Antibody variants against a Parcubacteria deaminase domain protein

The target is a CMP/dCMP-type deaminase domain-containing protein from the Parcubacteria group. Its sequence, possibly one domain of the full protein, is: MEYTNITEEDRELIDAATTVIQKNFLYGKHHVGSAVRSKSGKIYVGVHLESQNIDVCAEHVAMGMVVSNGEREFDSIVAITMWDVPKPTIILPCNTCRELINFYGPETWVILEINGGPKKCKAKDLITLA

The binder is an antibody Fv, and its heavy and light chains start as: VH: QVQLQESGPGLVKPSETLSLTCTVSGFKITNYDLHWVRQAPGKGLEWLGVIDTSGDTDYNTPFTSRLTISVDTSKNQFSLKLSSVTAADTAVYYCARGVGSFMNHWGQGTLVTVSS VL: EIVLTQSPDFQSVTPKEKVTITCRASQSINYALHWYQQKPDQSPKLLIKLADELVYGIPSRFSGSGSGTDFTLTINSLEAEDAATYYCQQSFKSPATFGQGTKLEIK

Modelled complex:
Amino acid sequence: MEYTNITEEDRELIDAATTVIQKNFLYGKHHVGSAVRSKSGKIYVGVHLESQNIDVCAEHVAMGMVVSNGEREFDSIVAITMWDVPKPTIILPCNTCRELINFYGPETWVILEINGGPKKCKAKDLITLA
Amino acid sequence: QVQLQESGPGLVKPSETLSLTCTVSGFKITNYDLHWVRQAPGKGLEWLGVIDTSGDTDYNTPFTSRLTISVDTSKNQFSLKLSSVTAADTAVYYCARGVGSFMNHWGQGTLVTVSS
Amino acid sequence: EIVLTQSPDFQSVTPKEKVTITCRASQSINYALHWYQQKPDQSPKLLIKLADELVYGIPSRFSGSGSGTDFTLTINSLEAEDAATYYCQQSFKSPATFGQGTKLEIK
């Protein structure tokens, strides 16, 4: 798997995801924030929703905001957790998020934490872990 | 290259409307939160308001009845209008671009003096 | 509205010294605290975002710490060019607010 260095725009995406979860964190209900940059360059955010029987991933919410605003093409995505960590931390998309991102945009950049800092790769290059 | 530049009259009479424009380059204004901040001579920074990527505005409490922030997407510009000005509105006015509600790029600022 | 109180208002400092500036919020703002530097006749410049994240291109002698209500900006080994006014700003809750500023001068 080949990783690419992040850009200033990617750092801004991380900042957006971090901000939305810091503002909306609630133990037991809202633990993860996500940000998506569409091909137009706009940033859309989402917050994880947890309930007794259903979890809605922050990535799903952010991607839904892109579509709800009339766009269909994704450039980049990141998720930030505040669950059981000393500070906001980039988290790898879960398997359902990887499937959704890849289905709608296999060329979408996914920002990840790799030894030594944030990197990115394309959604089509993420391996679904079994 | 991201750049922001304020422009407008440097002198405004009391009770009139202060009107400023921020011209930007290196980004589309519809893709970022756009802020106005001012600083009275010798004083600290005062946040005036923001217009977000959805076109929604949020104004600091003292200004809610007097302040309008708007965008002109065709010119890649956004503007500030502050009505019913007094000498207390004399300040350097800054436009700024933000993501996540902090301002990472600022204009150079323009002094507006409210005087008879 | 969230009030940010900085300390000290003014400090005269010697080059190479360690300088600390504090910012206290009237209620918890988690990590949503940012630090700006403003040199005379210049616009503010973002130094630290989200309490402790150094902005790309800012010298490593600058650092930030804190969460909740108490935050600190530290300049390790002050340089003459660091003479400026420093502001904290919160983005946790509207309206965005700034601290009153801390002016650093070189002896």

The target site is mostly helical, running from acidic E8, E12 and D15 through A16, T18 and T19 to Q22 and K23. Nearby lie S40 to I43, largely in a strand, and a loop carrying K87 and P88.

Numbering is sequential along each chain. Binder residues are marked heavy or light, and unmarked residues belong to the target. Each candidate is made from the template, the best design so far. All structures and outcomes here are computed predictions, not laboratory measurements.

Is the heavy K28→R variant a stronger or weaker binder than the starting template?

Result: Weaker, as predicted, so lysine stays. The mutation keeps a positive charge in CDR-H1. Neither design can be placed reliably on the target, so contacts cannot explain the difference.

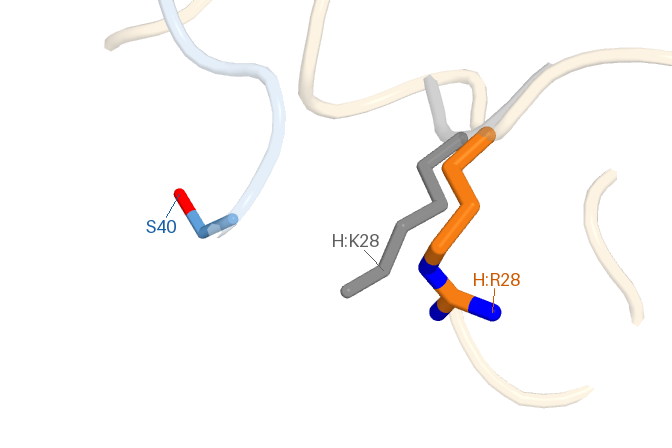
Heavy K28→R is shown with target S40, with the old side chain gray, the new one orange and the target blue. In every panel, a dashed line is a polar contact in that particular model; the text follows the consensus of the predictions, so the two can differ.

Consider heavy F102→I. Does it raise, lower or preserve binding?

Result: It raises predicted binding greatly, and this candidate becomes the template. The antibody now has a well-defined position, with heavy I102 in CDR-H3 resting against D15. A smaller, branched side chain may fit beside the helix where the aromatic ring does not.

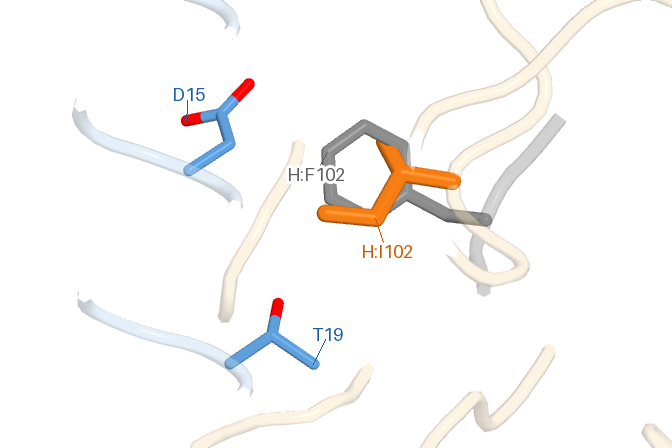
Heavy F102→I is shown with target D15 and T19.

Should heavy G100→A be considered a gain-of-binding mutation?

Result: Yes, it gains predicted binding and joins the template. Glycine at this CDR-H3 position makes no consistent contact, whereas alanine's methyl group meets T19. It plausibly fills a small gap and stiffens the loop.

Other contacts shift too. Heavy V99 trades A16 for I43, light N30 reaches Q22, heavy Y32 loses its hydrogen bond to E12, and light E53 comes close to the similarly charged D15.

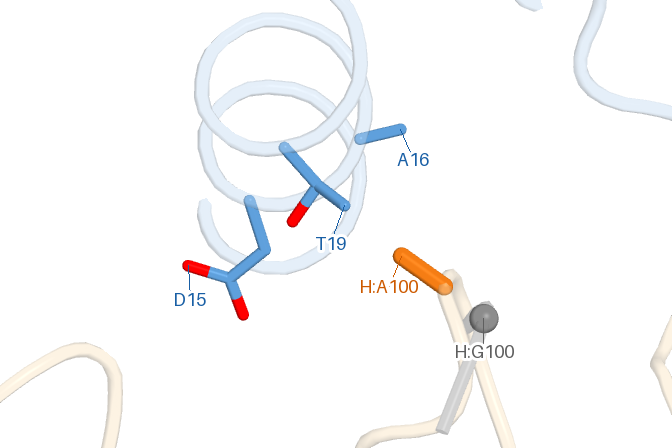
Heavy G100→A is shown with target D15, A16 and T19.

Which tag fits light K49→Y: better, worse or tie?

Result: Worse, by a large predicted margin. Light K49, a framework residue, lies against D15 and forms a salt bridge with it. With tyrosine, the antibody's placement becomes uncertain. A bulky, neutral ring cannot replace that charge pairing, which suggests that the lysine is an anchor.

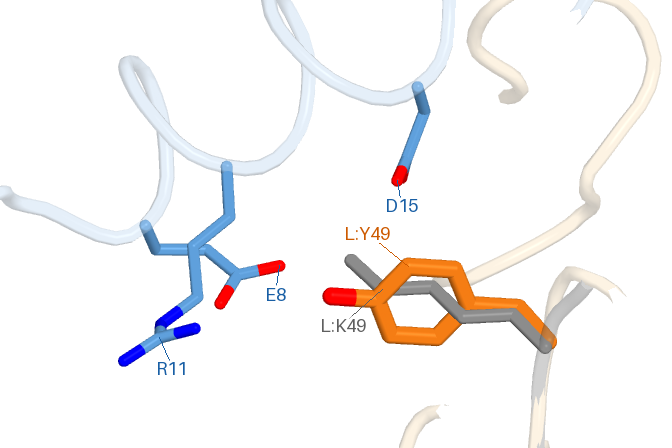
Light K49→Y is shown laid onto the template's pose, with target E8, R11 and D15.

Is heavy T30→S likely to strengthen binding?

Result: No, it is predicted to be neutral, and threonine stays. Either residue at this CDR-H1 position only grazes K42, so the extra methyl group seems to matter little.

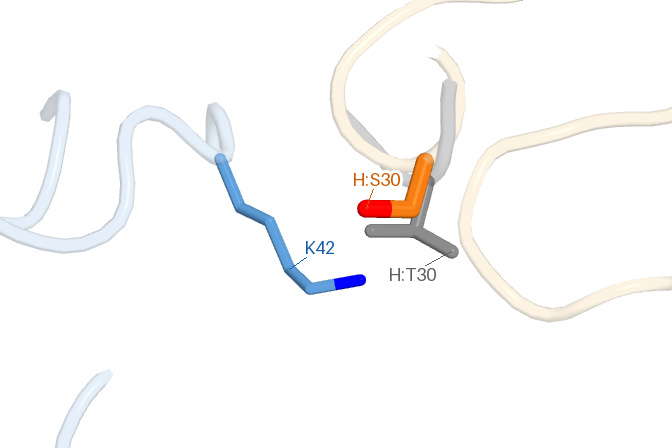
Heavy T30→S is shown with target K42.

Is a candidate with heavy N31→S and light S91→D stronger or weaker than the template?

Result: Weaker in the prediction, and neither mutation is kept. Heavy N31 in CDR-H1 hydrogen-bonds to the S40 backbone and lies against G41 and K42, while the shorter serine retains only G41. In CDR-L3, light S91 brushes T19 and K23, and aspartate brushes only K23.

New contacts from heavy Y32 to E12 and heavy V99 to A16 do not compensate. The lost hydrogen bond is a plausible cause, but the two mutations cannot be separated here.

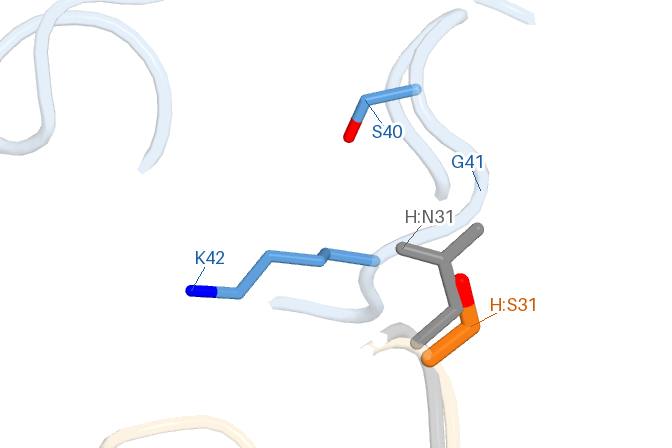
Heavy N31→S is shown with target S40, G41 and K42.

Consider light L50→H. Does binding rise, fall or hold?

Result: Predicted binding holds, and the template keeps leucine. Both CDR-L2 side chains sit against D15 and T18, and histidine adds hydrogen bonds to D15 and Q22. Light Y56 also reaches R11, while light N30 leaves Q22. The new bonds may only repay the cost of taking polar groups out of water.

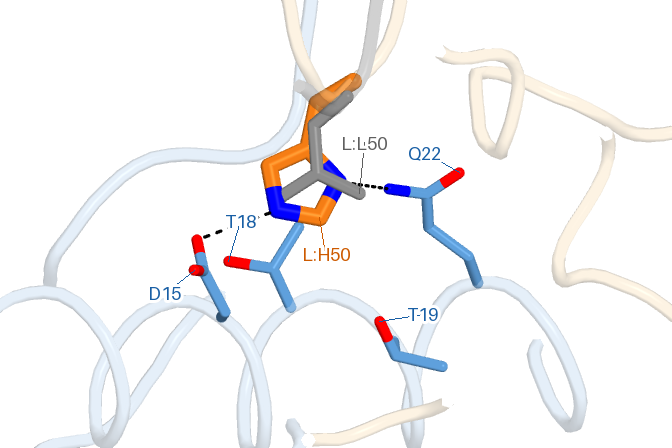
Light L50→H is shown with target D15, T18, T19 and Q22.

Does light Y31→F count as a gain of binding?

Result: No, computed binding is about level, so tyrosine stays. Phenylalanine keeps this CDR-L1 residue's backbone hydrogen bond to Q22 and its ring contacts with K87 and P88. It loses the hydroxyl's bond to the P86 backbone, which therefore appears dispensable.

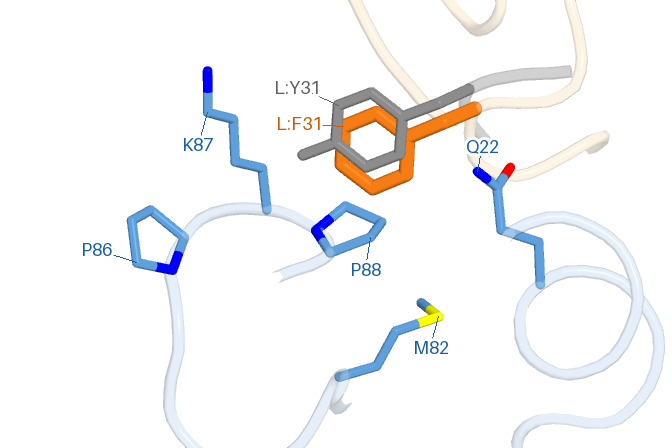
Light Y31→F is shown with target Q22, P86, K87 and P88.

Is light Y31→N better, worse or a tie?

Result: Worse, according to the prediction. Asparagine only skims Q22, K87 and P88, and both hydrogen bonds disappear. Given the phenylalanine tie, the loss probably comes from giving up the ring contacts, the bond to Q22, or both.

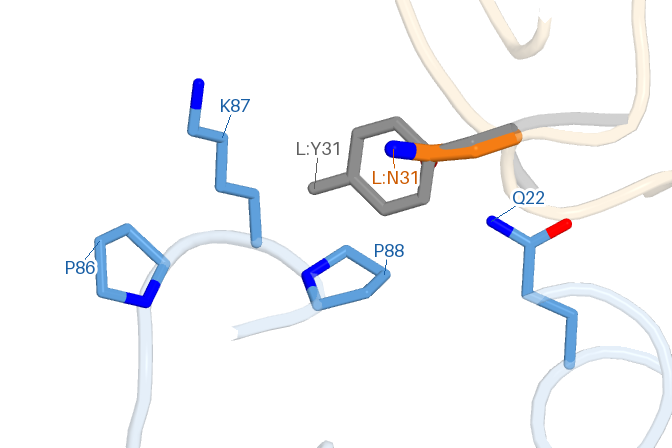
Light Y31→N is shown with target Q22, P86, K87 and P88.

Is light F92→L likely to tighten binding?

Result: No, the modelled effect is neutral, and phenylalanine remains. In CDR-L3 it leans on K23, while leucine touches both K23 and Q22. Either hydrophobic side chain seems adequate against the carbon stretch of that lysine.

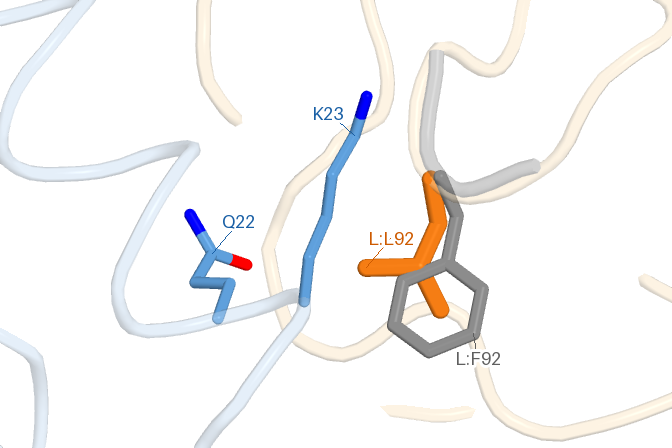
Light F92→L is shown with target Q22 and K23.

Does heavy V99→L make a stronger or weaker binder?

Result: A far weaker one, the prediction says. Both CDR-H3 residues contact E12 and I43, and the variant even adds packing and a hydrogen bond between heavy Y32 and E12. These contacts do not explain the drop. The longer leucine may fit poorly in a space that suits valine.

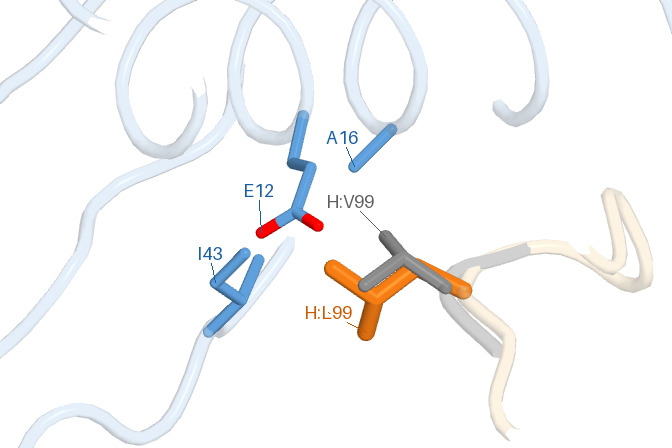
Heavy V99→L is shown with target E12, A16 and I43.

Consider light Y56→S. Does it raise, lower or preserve binding?

Result: It preserves predicted binding, and the template is unchanged. Neither residue at this CDR-L2 position holds a lasting contact with the target, which probably explains why the ring can go.

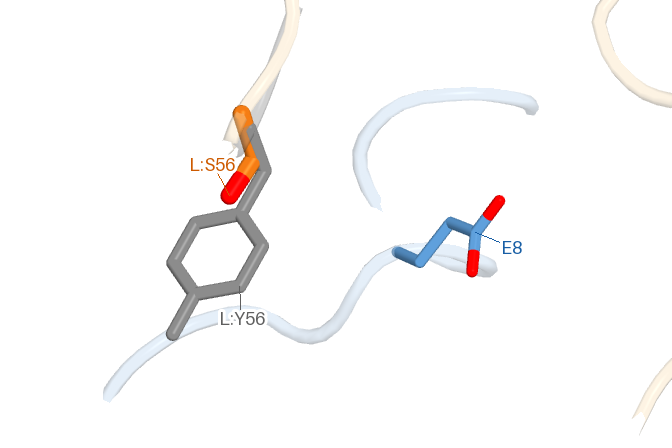
Light Y56→S is shown with target E8.

Should heavy N31→Q be considered a gain-of-binding mutation?

Result: No, it loses predicted binding. Glutamine keeps G41 but gives up K42 and the hydrogen bond to the S40 backbone. Heavy Y32 bonds to E12 and heavy T53 meets K42, without making up the difference. The same amide on a longer arm seems to miss its partner.

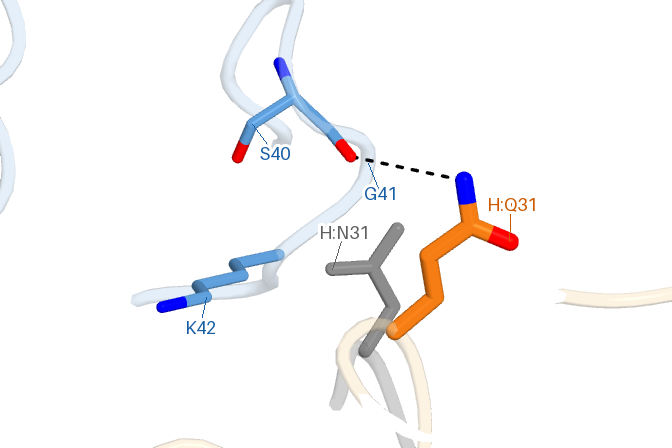
Heavy N31→Q is shown with target S40, G41 and K42.

Which tag suits heavy A100→F: better, worse or tie?

Result: Worse, as computed. Phenylalanine keeps T19 and adds A16 and V45, while heavy V99 reaches A16 and heavy Y32 bonds to E12. The added contacts do not account for a loss. Since alanine beats both glycine and phenylalanine, the space may best fit a small side chain.

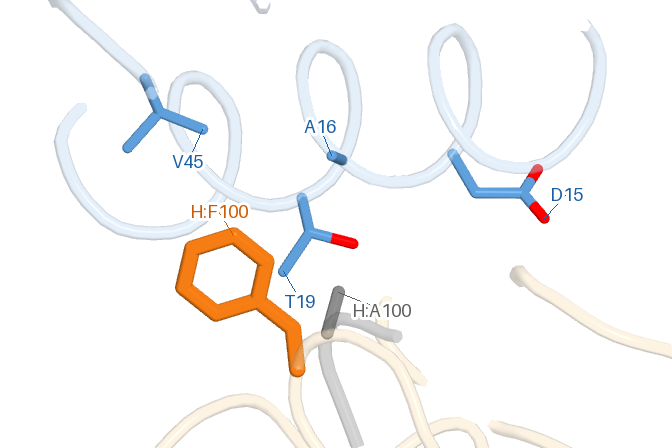
Heavy A100→F is shown with target D15, A16, T19 and V45.

Are light Y31→Q and light A32→L together likely to strengthen binding?

Result: Yes, predicted binding improves, and both CDR-L1 mutations enter the template. Glutamine gives up P86, K87 and P88 but bonds to Q22 through its side chain as well as its backbone. Leucine trades alanine's backbone bond to Q22 for packing against T19, Q22 and K23. Light N30 stops packing against Q22.

A closer fit to the helix may outweigh the lost loop contacts, though neither mutation can be credited alone.

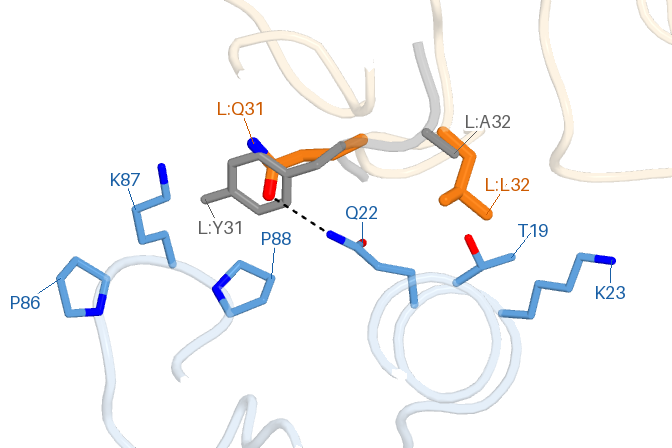
Light Y31→Q and light A32→L are shown with target T19, Q22, K23, P86, K87 and P88.

Is the light S91→A variant stronger or weaker than the template?

Result: Neither, it is predicted to be on par, and serine stays. Both residues make only glancing contact with K23, so the hydroxyl seems unimportant. Elsewhere, heavy R97 gains a salt bridge to E8 as light D52 loses one to K87.

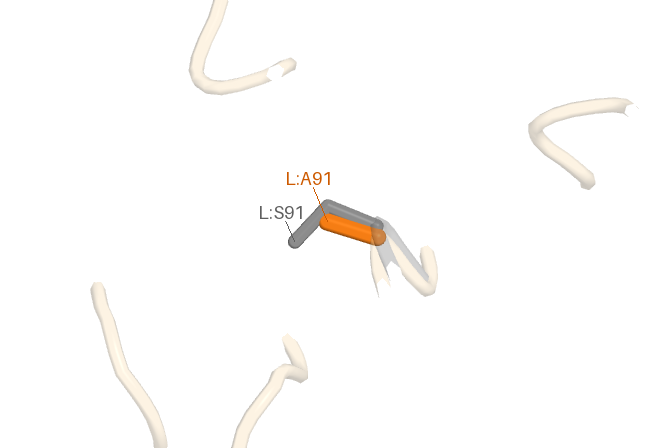
Light S91→A is shown with no target residue near enough to draw.

Consider heavy A100→E with light Q31→Y. Does the pair raise, lower or preserve binding?

Result: It lowers predicted binding, and the template stands. Glutamate contacts A16 and T19 and forms a salt bridge with K23. Tyrosine keeps the backbone bond to Q22, lies against Q22 and P88 and bonds to the P86 backbone, but loses glutamine's side-chain bond to Q22. That loss, or crowding a charge into a small space, could be responsible.

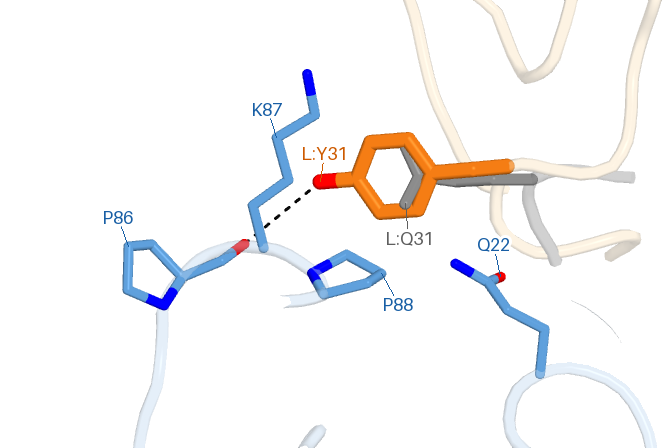
Light Q31→Y is shown with target Q22, P86, K87 and P88.

The best design overall carries heavy F102→I, heavy G100→A, light Y31→Q and light A32→L. It has a confidently modelled interface and is predicted to bind far better than the start. Its sequence is: VH: QVQLQESGPGLVKPSETLSLTCTVSGFKITNYDLHWVRQAPGKGLEWLGVIDTSGDTDYNTPFTSRLTISVDTSKNQFSLKLSSVTAADTAVYYCARGVASIMNHWGQGTLVTVSS VL: EIVLTQSPDFQSVTPKEKVTITCRASQSINQLLHWYQQKPDQSPKLLIKLADELVYGIPSRFSGSGSGTDFTLTINSLEAEDAATYYCQQSFKSPATFGQGTKLEIK

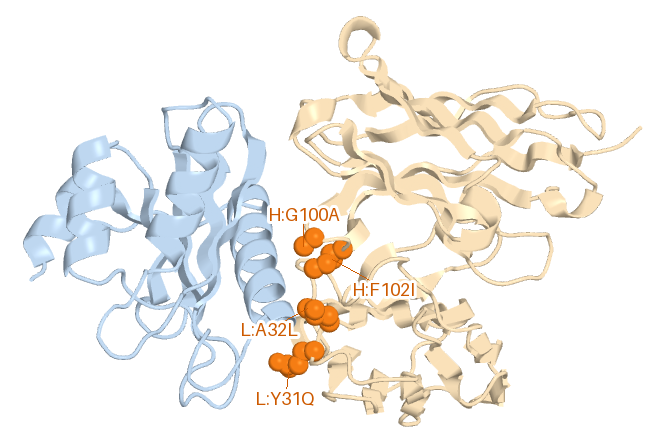
The whole final complex is shown with the target pale blue, the binder pale orange and side chains that differ from the start as orange spheres.

Against this target, the predictions favor compact nonpolar side chains in CDR-H3: heavy V99 against E12 and I43, heavy A100 against T19, and heavy I102 against D15. They also favor a positive partner for D15 in light K49, and the reach of heavy N31 to the S40 backbone. Around Q22, they prefer the pairing of hydrogen-bonding light Q31 with hydrophobic light L32.

Further modelled contacts, untested by mutation, link heavy R97 to E12, heavy N104 and heavy H105 to E8, light N30 to the Q22 backbone, and light D52 to K87. Light 50 covers D15 and T18 about equally well with leucine or histidine, and heavy 30, light 56 and light 92 tolerate the substitutions tried.

The predictions argue against enlarging heavy V99 or heavy A100, putting an aromatic ring at heavy 102 or light 49, lengthening heavy N31, or using asparagine at light 31. At this site, they reward a side chain of fitting size more reliably than one that simply adds contacts.